# Side-chain substitutions in a minibinder against beta-galactosidase subunit beta

The target was beta-galactosidase subunit beta from Bacteria candidate phyla, possibly a single domain of it.

Target sequence: MIFDYIKNMDKYKNLNPRFEKAFAFIQTADLENLPVGKHMIEGDDIYASVTKYKTKTEGYLEAHVKYIDIQLITKGIEQIGFFGLEDQEIRDHYDDEKDIAFYFGDCEHLILQPGLFAIFFPKDLHKPGISVYSPVEVKKIVVKVRV

Starting binder: ELEASARREDDEIVVTITDPEYEQTYVLIVDESELSPGKPVPIKYLYVYDLDGNELPISDPAGTSSLYDAEVSVDDDGNIVVEFDDFEFVLELQ

Folding the sequences together gives this model.
């Protein structure tokens, strides 16, 4: 997984052939005013999902097979649990239609704030939206990039 | 704040929950054949949509993890009861 400042994003652009276009969107769009919902960037190969939610104390480790997650927020603060996918106990088996599976397990945590981003590849378990101090509202942008 | 409704579609019960504050609609589906009075069942499918009707990816923490644990039952009057976290909805079947 990758965790860095958005200003350093270009050093990772060669890790996937679609990252250059995904990063260009992140660097040029008016992210603070991007409406909640789905935004197509390049058909089904690259799209953005914009959501709002309140952080919480518990969650589950998740993974995706078909898409890479590029996660950033424009408002609020959250912890994201992360760990490498190996042989963790499955909570919910992979759902091919929804491109998601859920796992039990221990994880490390990063703190996501405006100006930072994280990239979760298919083998990067992540548990987003965990409160740092108390529940707060977050506006999150997830750019989905087809593997 | 949350708006909810329940309807029958073929052999399924479809529960729709709209959160206008977070601008999302959740659709929970259970098999009608699994419902009996006083017997909660887990949801079969969960979908998340934006207000324009586009399907959003399932991701905790967009509120979807507690909805995965939602239970659906029917009461003695034939109403659909949906329970998750501290919320309970009692919905007339349309």
């Amino acid at each position: 997984m990758i965790f860095d400042y958005i200003k350093n994003m270009d050093k990772y652009k060669n890790l996937n052939p679609r990252f250059e276009k995904a990063f260009a969107f992140i660097q040029t769009a008016d992210l603070e005013n991007l409406p909640v919902g789905k935004h197509m960037i390049e058909g089904d190969d690259i799209y953005a999902s914009v959501t709002k939610y309140k952080t919480k104390t518990e969650g589950y480790l998740e993974a995706h097979v078909k898409y890479i997650d590029i996660q950033l927020i424009t408002k609020g603060i959250e912890q994201i649990g992360f760990f490498g996918l190996e042989d963790q106990e499955i909570r919910d088996h992979y759902d091919d239609e929804k491109d998601i599976a859920f796992y039990f397990g221990d994880c490390e945590h990063l703190i996501l704030q405006p100006g930072l981003f994280a990239i979760f590849f298919p083998k990067d378990l992540h548990k987003p939206g965990i409160s740092v101090y108390s529940p707060v509202e977050v506006k999150k942008i997830v750019v989905k990039v087809r593997v | 704040e949350l708006e909810a409704s329940a309807r029958r579609e073929d052999d399924e019960i479809v529960v729709t929950i709209t959160d206008p504050e977070y601008e999302q609609t959740y659709v929970l589906i259970v098999d009608e054949s699994e419902l009996s009075p006083g017997k909660p069942v887990p949801i079969k499918y969960l979908y998340v949509y934006d207000l324009d009707g586009n399907e959003l990816p399932i991701s905790d923490p967009a509120g979807t993890s507690s909805l995965y644990d939602a239970e659906v039952s029917v009461d003695d009057d034939g109403n659909i009861v949906v329970e998750f976290d501290d919320f309970e909805f009692v919905l007339e079947l349309q």

Every structure and binding outcome here was computed, and none was measured.

## Candidate 1

With binder substitutions tyrosine 45 to aspartate and valine 74 to glutamate, this candidate was predicted to beat the incumbent, the best design so far, and replaced it. Neither original strand residue had touched the target steadily. Asp45 formed a salt bridge with target Lys98, which perhaps outweighed repulsion from target Asp95, while Glu74 made no lasting contact.

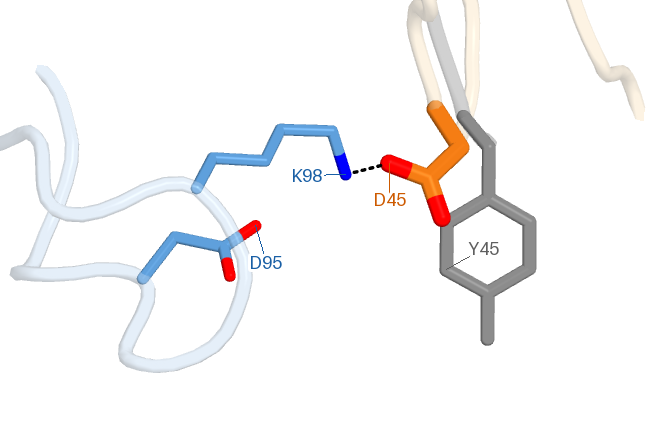
Tyrosine 45 to aspartate near target Asp95 and Lys98, with the old side chain gray, the new orange and target residues blue. Only one of the repeated predictions is pictured each time, with dashes for its possible hydrogen bonds; only those that persist from model to model count as bonds in the text.

## Candidate 2

The binder was altered by glutamate 21 to proline and isoleucine 58 to valine, and its predicted grip loosened. Loop residue Ile58 had packed against target Lys98, Ile100 and Phe102, whereas the shorter valine reached only Lys98, suggesting lost hydrophobic contact. Position 21 grazed target Lys52 either way.

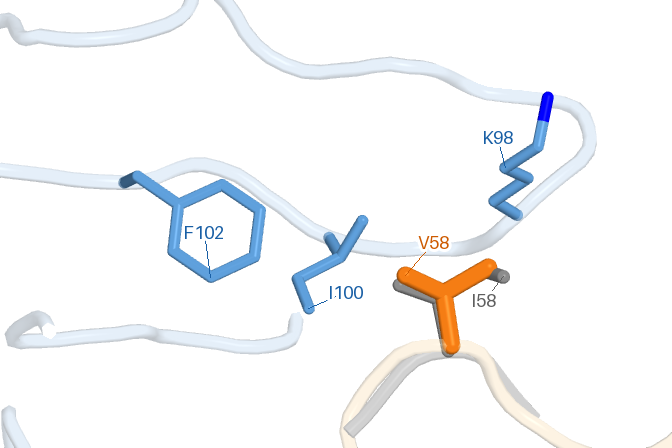
Isoleucine 58 to valine, with target Lys98, Ile100 and Phe102.

## Candidate 3

Carrying threonine 64 to alanine and aspartate 69 to alanine, the binder was expected to underperform the incumbent badly, and could not be placed reliably. Within the binder's helix, Thr64 had lacked steady contacts, but Asp69 had paired with target Arg91, a salt bridge alanine cannot make.

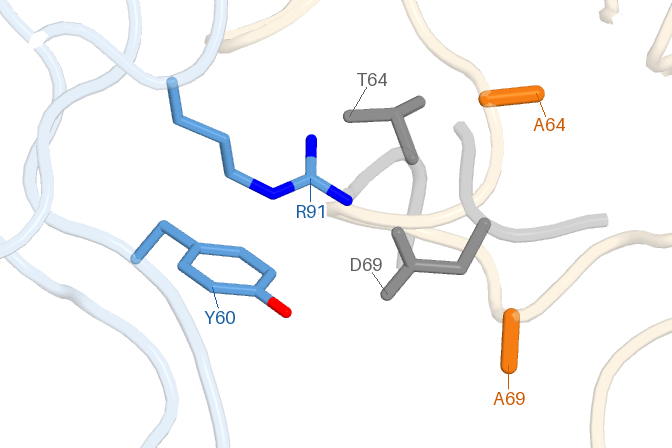
Threonine 64 and aspartate 69 to alanine, overlaid on the earlier pose, with target Tyr60 and Arg91.

## Candidate 4

Put simply, proline 57 to phenylalanine and proline 61 to leucine made the modelled binder stick less tightly. Pro57 had rested against target Tyr47, Ser49 and Lys144, while phenylalanine only skimmed the surface. Leu61 met target Thr51 instead of Tyr53 and Lys140. Neighboring binder residues gained contacts, but the bulkier loop probably fitted less well.

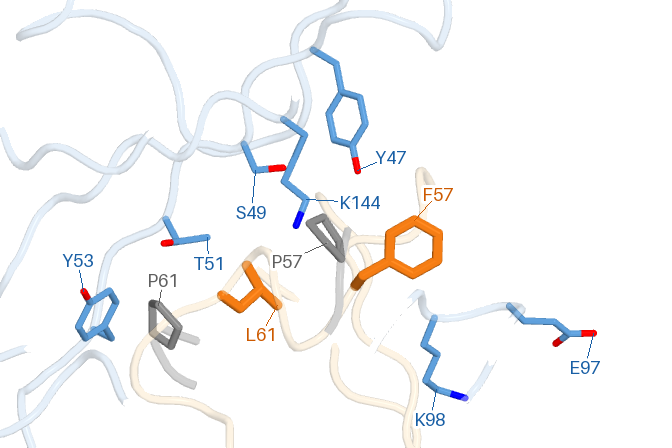
Proline 57 to phenylalanine and proline 61 to leucine, with target Tyr47, Ser49, Thr51, Tyr53 and Lys144.

## Candidate 5

Isoleucine 58 to valine and aspartate 69 to proline sent predicted binding below the incumbent's and left the pose uncertain. Valine again shortened the side chain facing target Ile100 and Phe102. Proline removed the charge that had paired with target Arg91 and may have strained the binder's helix.

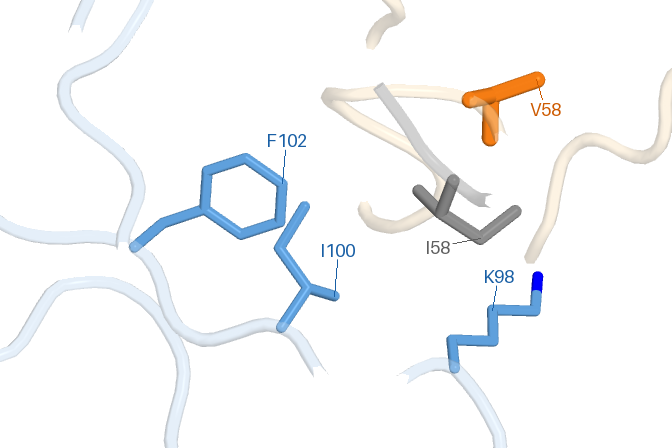
Isoleucine 58 to valine, with target Lys98, Ile100 and Phe102.

## Candidate 6

For alanine 62 to isoleucine and serine 65 to alanine, the forecast was much looser binding, with no dependable pose. Ala62 had only brushed target Tyr53, and Ser65 had lightly touched target Lys56 and Tyr60, among others. These faint contacts did not explain the loss, although isoleucine may have crowded the loop.

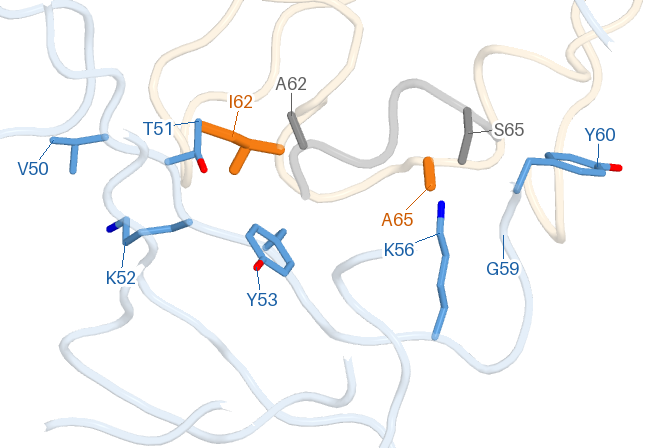
Alanine 62 to isoleucine and serine 65 to alanine, overlaid on the earlier pose, with target Tyr53, Lys56 and Tyr60.

## Candidate 7

When tyrosine 22 to glutamine and alanine 62 to tyrosine were tested, the prediction fell far behind the incumbent, and the docking became uncertain. Glutamine removed a loop aromatic ring that had lain against target Lys52 and Tyr53. Position 62, beside that same Tyr53, again received a larger residue, possibly more than it could accommodate.

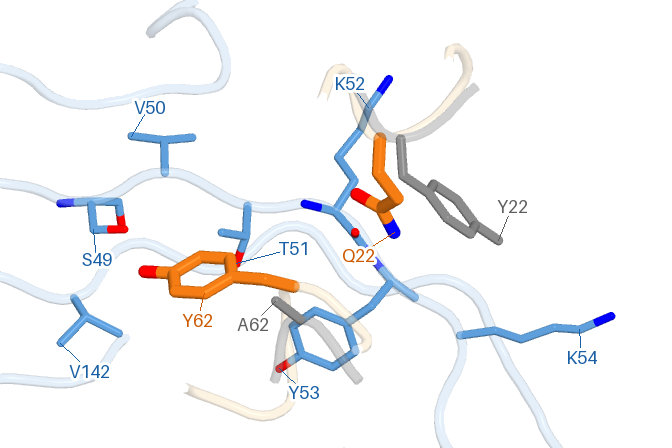
Tyrosine 22 to glutamine and alanine 62 to tyrosine, overlaid on the earlier pose, with target Lys52 and Tyr53.

## Candidate 8

The substitutions leucine 56 to glutamate and tyrosine 68 to glutamate greatly weakened the computed grip, leaving no trustworthy pose. Loop residue Leu56 had covered target Gly37 and Lys38, and helical Tyr68 had met target Asp92 and Phe102. Carboxylates are costly to bury and were probably poor replacements for these packing groups.

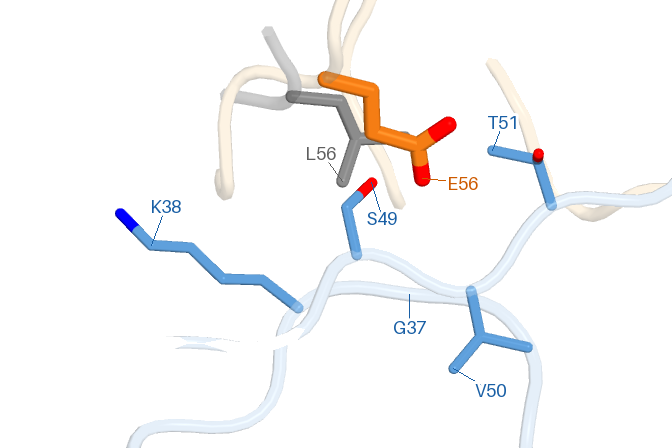
Leucine 56 to glutamate, overlaid on the earlier pose, with target Gly37, Lys38 and Thr51.

## Candidate 9

With tyrosine 22 to tryptophan and leucine 56 to tyrosine included, the binder was expected to trail the incumbent widely, and its placement was unresolved. Both substitutions enlarged existing packing residues, one against target Lys52 and Tyr53, the other against target Gly37 and Lys38. Either site may have lacked room.

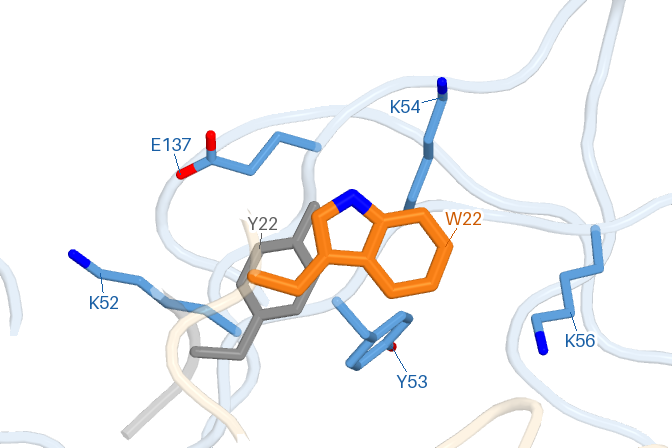
Tyrosine 22 to tryptophan, with target Lys52, Tyr53 and Glu137.

## Candidate 10

Leucine 46 to histidine and leucine 56 to isoleucine made the binder stick more tightly in the prediction, giving a new incumbent. Strand position 46 still barely reached target Lys98. Ile56 kept target Gly37 and exchanged Lys38 for Thr51, as its branched shape perhaps suited this strand surface.

The pose also shifted. Binder Gln24 gained packing against target Val36 and Thr51 and a hydrogen bond to the backbone of target Lys52, while binder Asp45 left the like-charged target Asp95. Neither substitution could be credited alone.

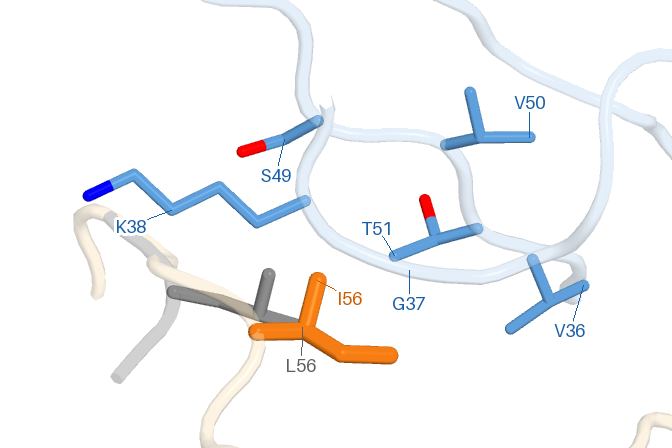
Leucine 56 to isoleucine, with target Gly37, Lys38 and Thr51.

## Candidate 11

Glutamate 55 to aspartate and isoleucine 56 to valine lowered predicted binding sharply, and no convincing pose emerged. Each shortened a loop side chain by one carbon. Glu55 had scarcely touched target Lys38, so poorer reach from position 56 toward target Gly37 and Thr51 was a plausible, unproven cause.

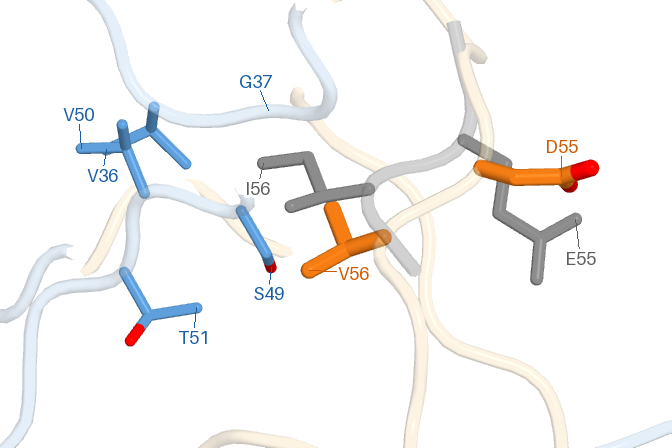
Glutamate 55 to aspartate and isoleucine 56 to valine, with target Gly37 and Thr51.

## Candidate 12

For aspartate 50 to alanine and aspartate 86 to proline, the computed verdict was far looser binding and an indeterminate pose. Asp50 had merely grazed target Val36 and Gly37, and Asp86 had no steady partner. The contacts offered no explanation, though either substitution might have disturbed a binder loop.

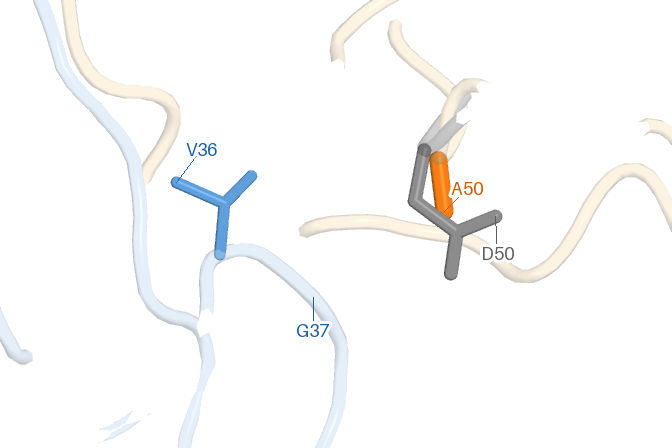
Aspartate 50 to alanine, overlaid on the earlier pose, with target Val36 and Gly37.

## Candidate 13

Tested together, glutamine 24 to asparagine and histidine 46 to valine were predicted to come out behind the incumbent. The shorter Asn24 kept the hydrogen bond to the backbone of target Lys52 but lost packing against target Val36 and Thr51. That loss may have outweighed new bonds from the Val46 backbone to target Lys98 and from binder Asp60 to target Lys144.

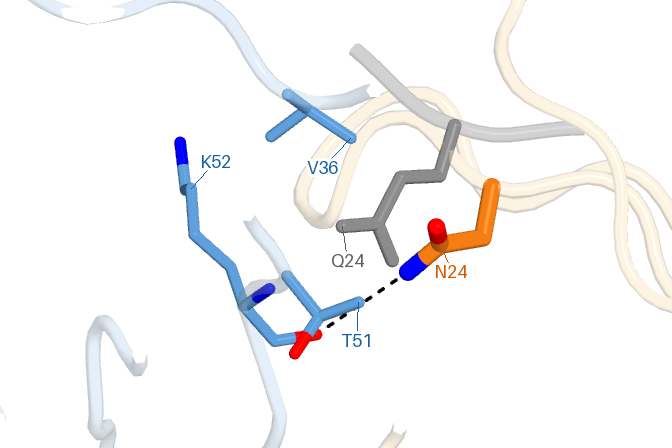
Glutamine 24 to asparagine, with target Val36, Thr51 and Lys52.

## Candidate 14

The binder was changed by isoleucine 56 to glutamine and tyrosine 68 to arginine, and its modelled grip slackened greatly, with no secure pose. Glutamine put a polar amide where isoleucine had packed against target Gly37 and Thr51. Arginine brought positive charge near target Lys56, which Tyr68 had just touched. Either could have been unfavorable.

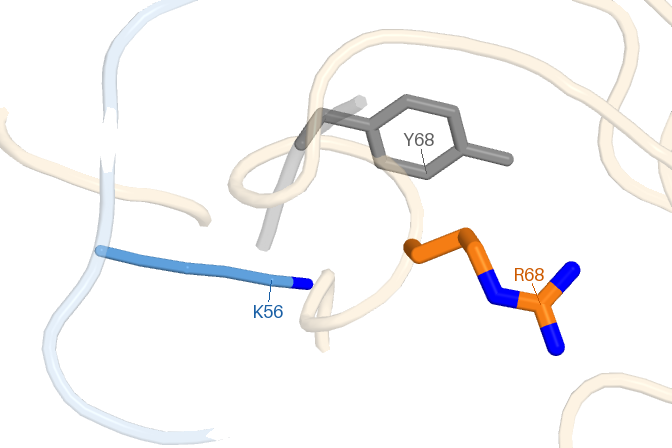
Tyrosine 68 to arginine, overlaid on the earlier pose, with target Lys56.

## Candidate 15

Bearing proline 61 to glycine and glycine 63 to glutamine, the binder was expected to outbind the incumbent, and succeeded it. Gly61 gave up proline's contact with target Phe102. Position 63, previously unengaged, now packed against target Tyr53 and hydrogen-bonded to the backbone of target Lys54.

In the adjoining helix, binder Thr64 and Asp69 gained hydrogen bonds to target Glu62 and Tyr60, respectively. Glycine's flexibility may have let the loop settle while glutamine supplied reach, but their effects were not separated.

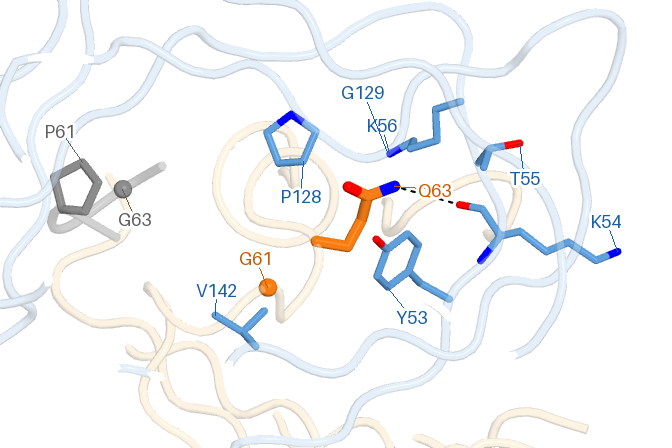
Proline 61 to glycine and glycine 63 to glutamine, with the old binder overlaid on the new pose, near target Tyr53 and Lys54.

## Candidate 16

In short, proline 42 to arginine and aspartate 69 to alanine made the predicted binding much weaker. Unlike the unengaged proline, Arg42 formed a salt bridge with target Asp92, but it also approached the like-charged target Arg91. Ala69 lost the hydrogen bond and most packing with target Tyr60, and the bond from binder Thr64 to target Glu62 disappeared.

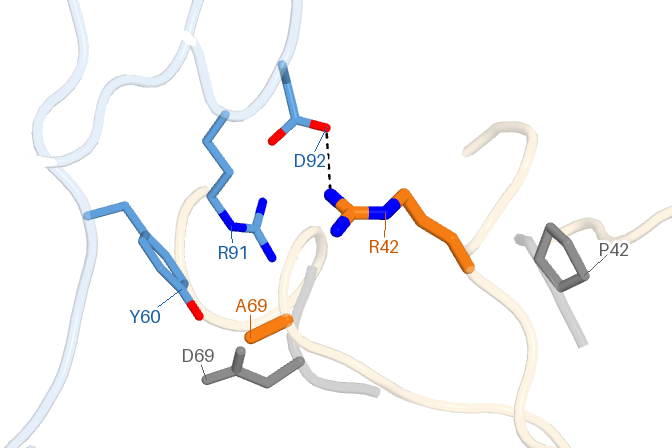
Proline 42 to arginine and aspartate 69 to alanine, with target Tyr60, Arg91 and Asp92.

## Candidate 17

Serine 33 to alanine and aspartate 50 to threonine took computed binding below the incumbent's. Position 33 had no steady contact in either form. Thr50 packed more fully against target Val36, but binder Gln24 lost that partner and binder Ile56 lost target Thr51, suggesting that one contact had displaced others.

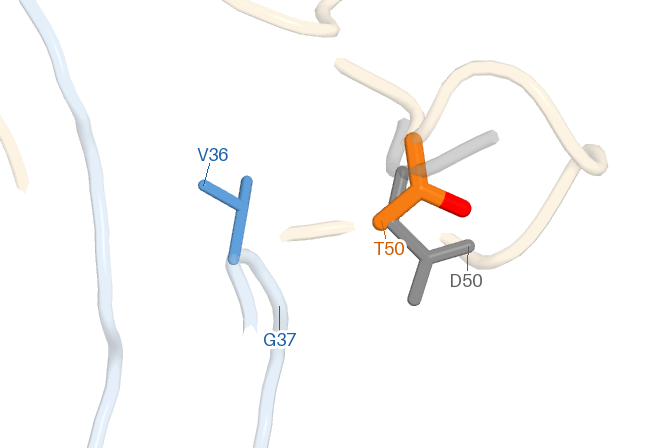
Aspartate 50 to threonine, with target Val36 and Gly37.

## Candidate 18

For aspartate 50 to tryptophan and serine 65 to aspartate, the forecast was far looser binding than the incumbent's. Both replaced glancing contacts with substantial ones: Trp50 spread over target Val36 to Lys38, Ser49 and Thr51, and Asp65 formed a salt bridge with target Lys56. However, binder Gln24 lost target Val36 and Thr51, and binder Ile56 lost target Gly37. The large ring may have pushed them aside.

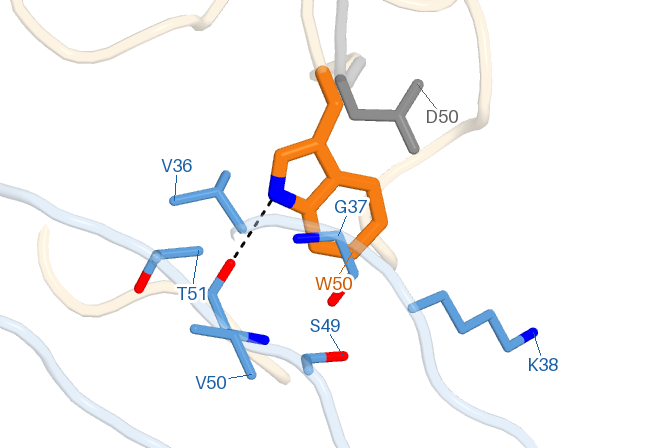
Aspartate 50 to tryptophan, with target Val36, Gly37, Lys38, Ser49 and Thr51.

## The final design and what the predictions favored

Candidate 15 was the overall best, with a confidently modelled interface and predicted binding far above the start's. It carried the substitutions from candidates 1, 10 and 15.

Final binder: ELEASARREDDEIVVTITDPEYEQTYVLIVDESELSPGKPVPIKDHYVYDLDGNEIPISDGAQTSSLYDAEVSEDDDGNIVVEFDDFEFVLELQ

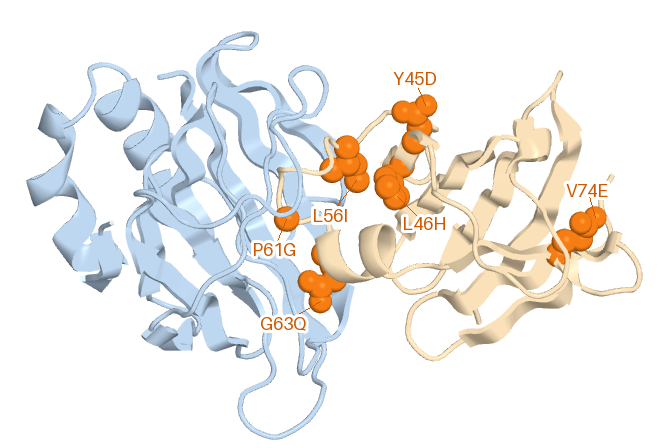
The final complex, with the target pale blue, the binder pale orange and side chains that differ from the start as orange spheres.

Along the target's strands, the predictions favored a close fit: binder Tyr22 against target Lys52 and Tyr53, a mid-sized hydrophobic Ile56 against target Gly37 and Thr51, and glutamines at 24 and 63 long enough to pack while hydrogen-bonding to the backbone.

Around these, the favored design kept binder Ile58 against target Lys98 and an aromatic Tyr68 against target Phe102. Binder Asp69 hydrogen-bonded to target Tyr60, while binder Glu23, Asp60 and Asp85 paired with target Lys52, Lys144 and Lys56, respectively.

Because substitutions came in pairs, the cautions remained inferences. The predictions disfavored shortening binder residues 24 or 58, enlarging residue 62, replacing Tyr22, Asp50 or Asp69, charging position 68, and making position 56 smaller, polar or aromatic. They also weighed against new contacts gained at the expense of the packing around target Val36, Gly37 and Thr51.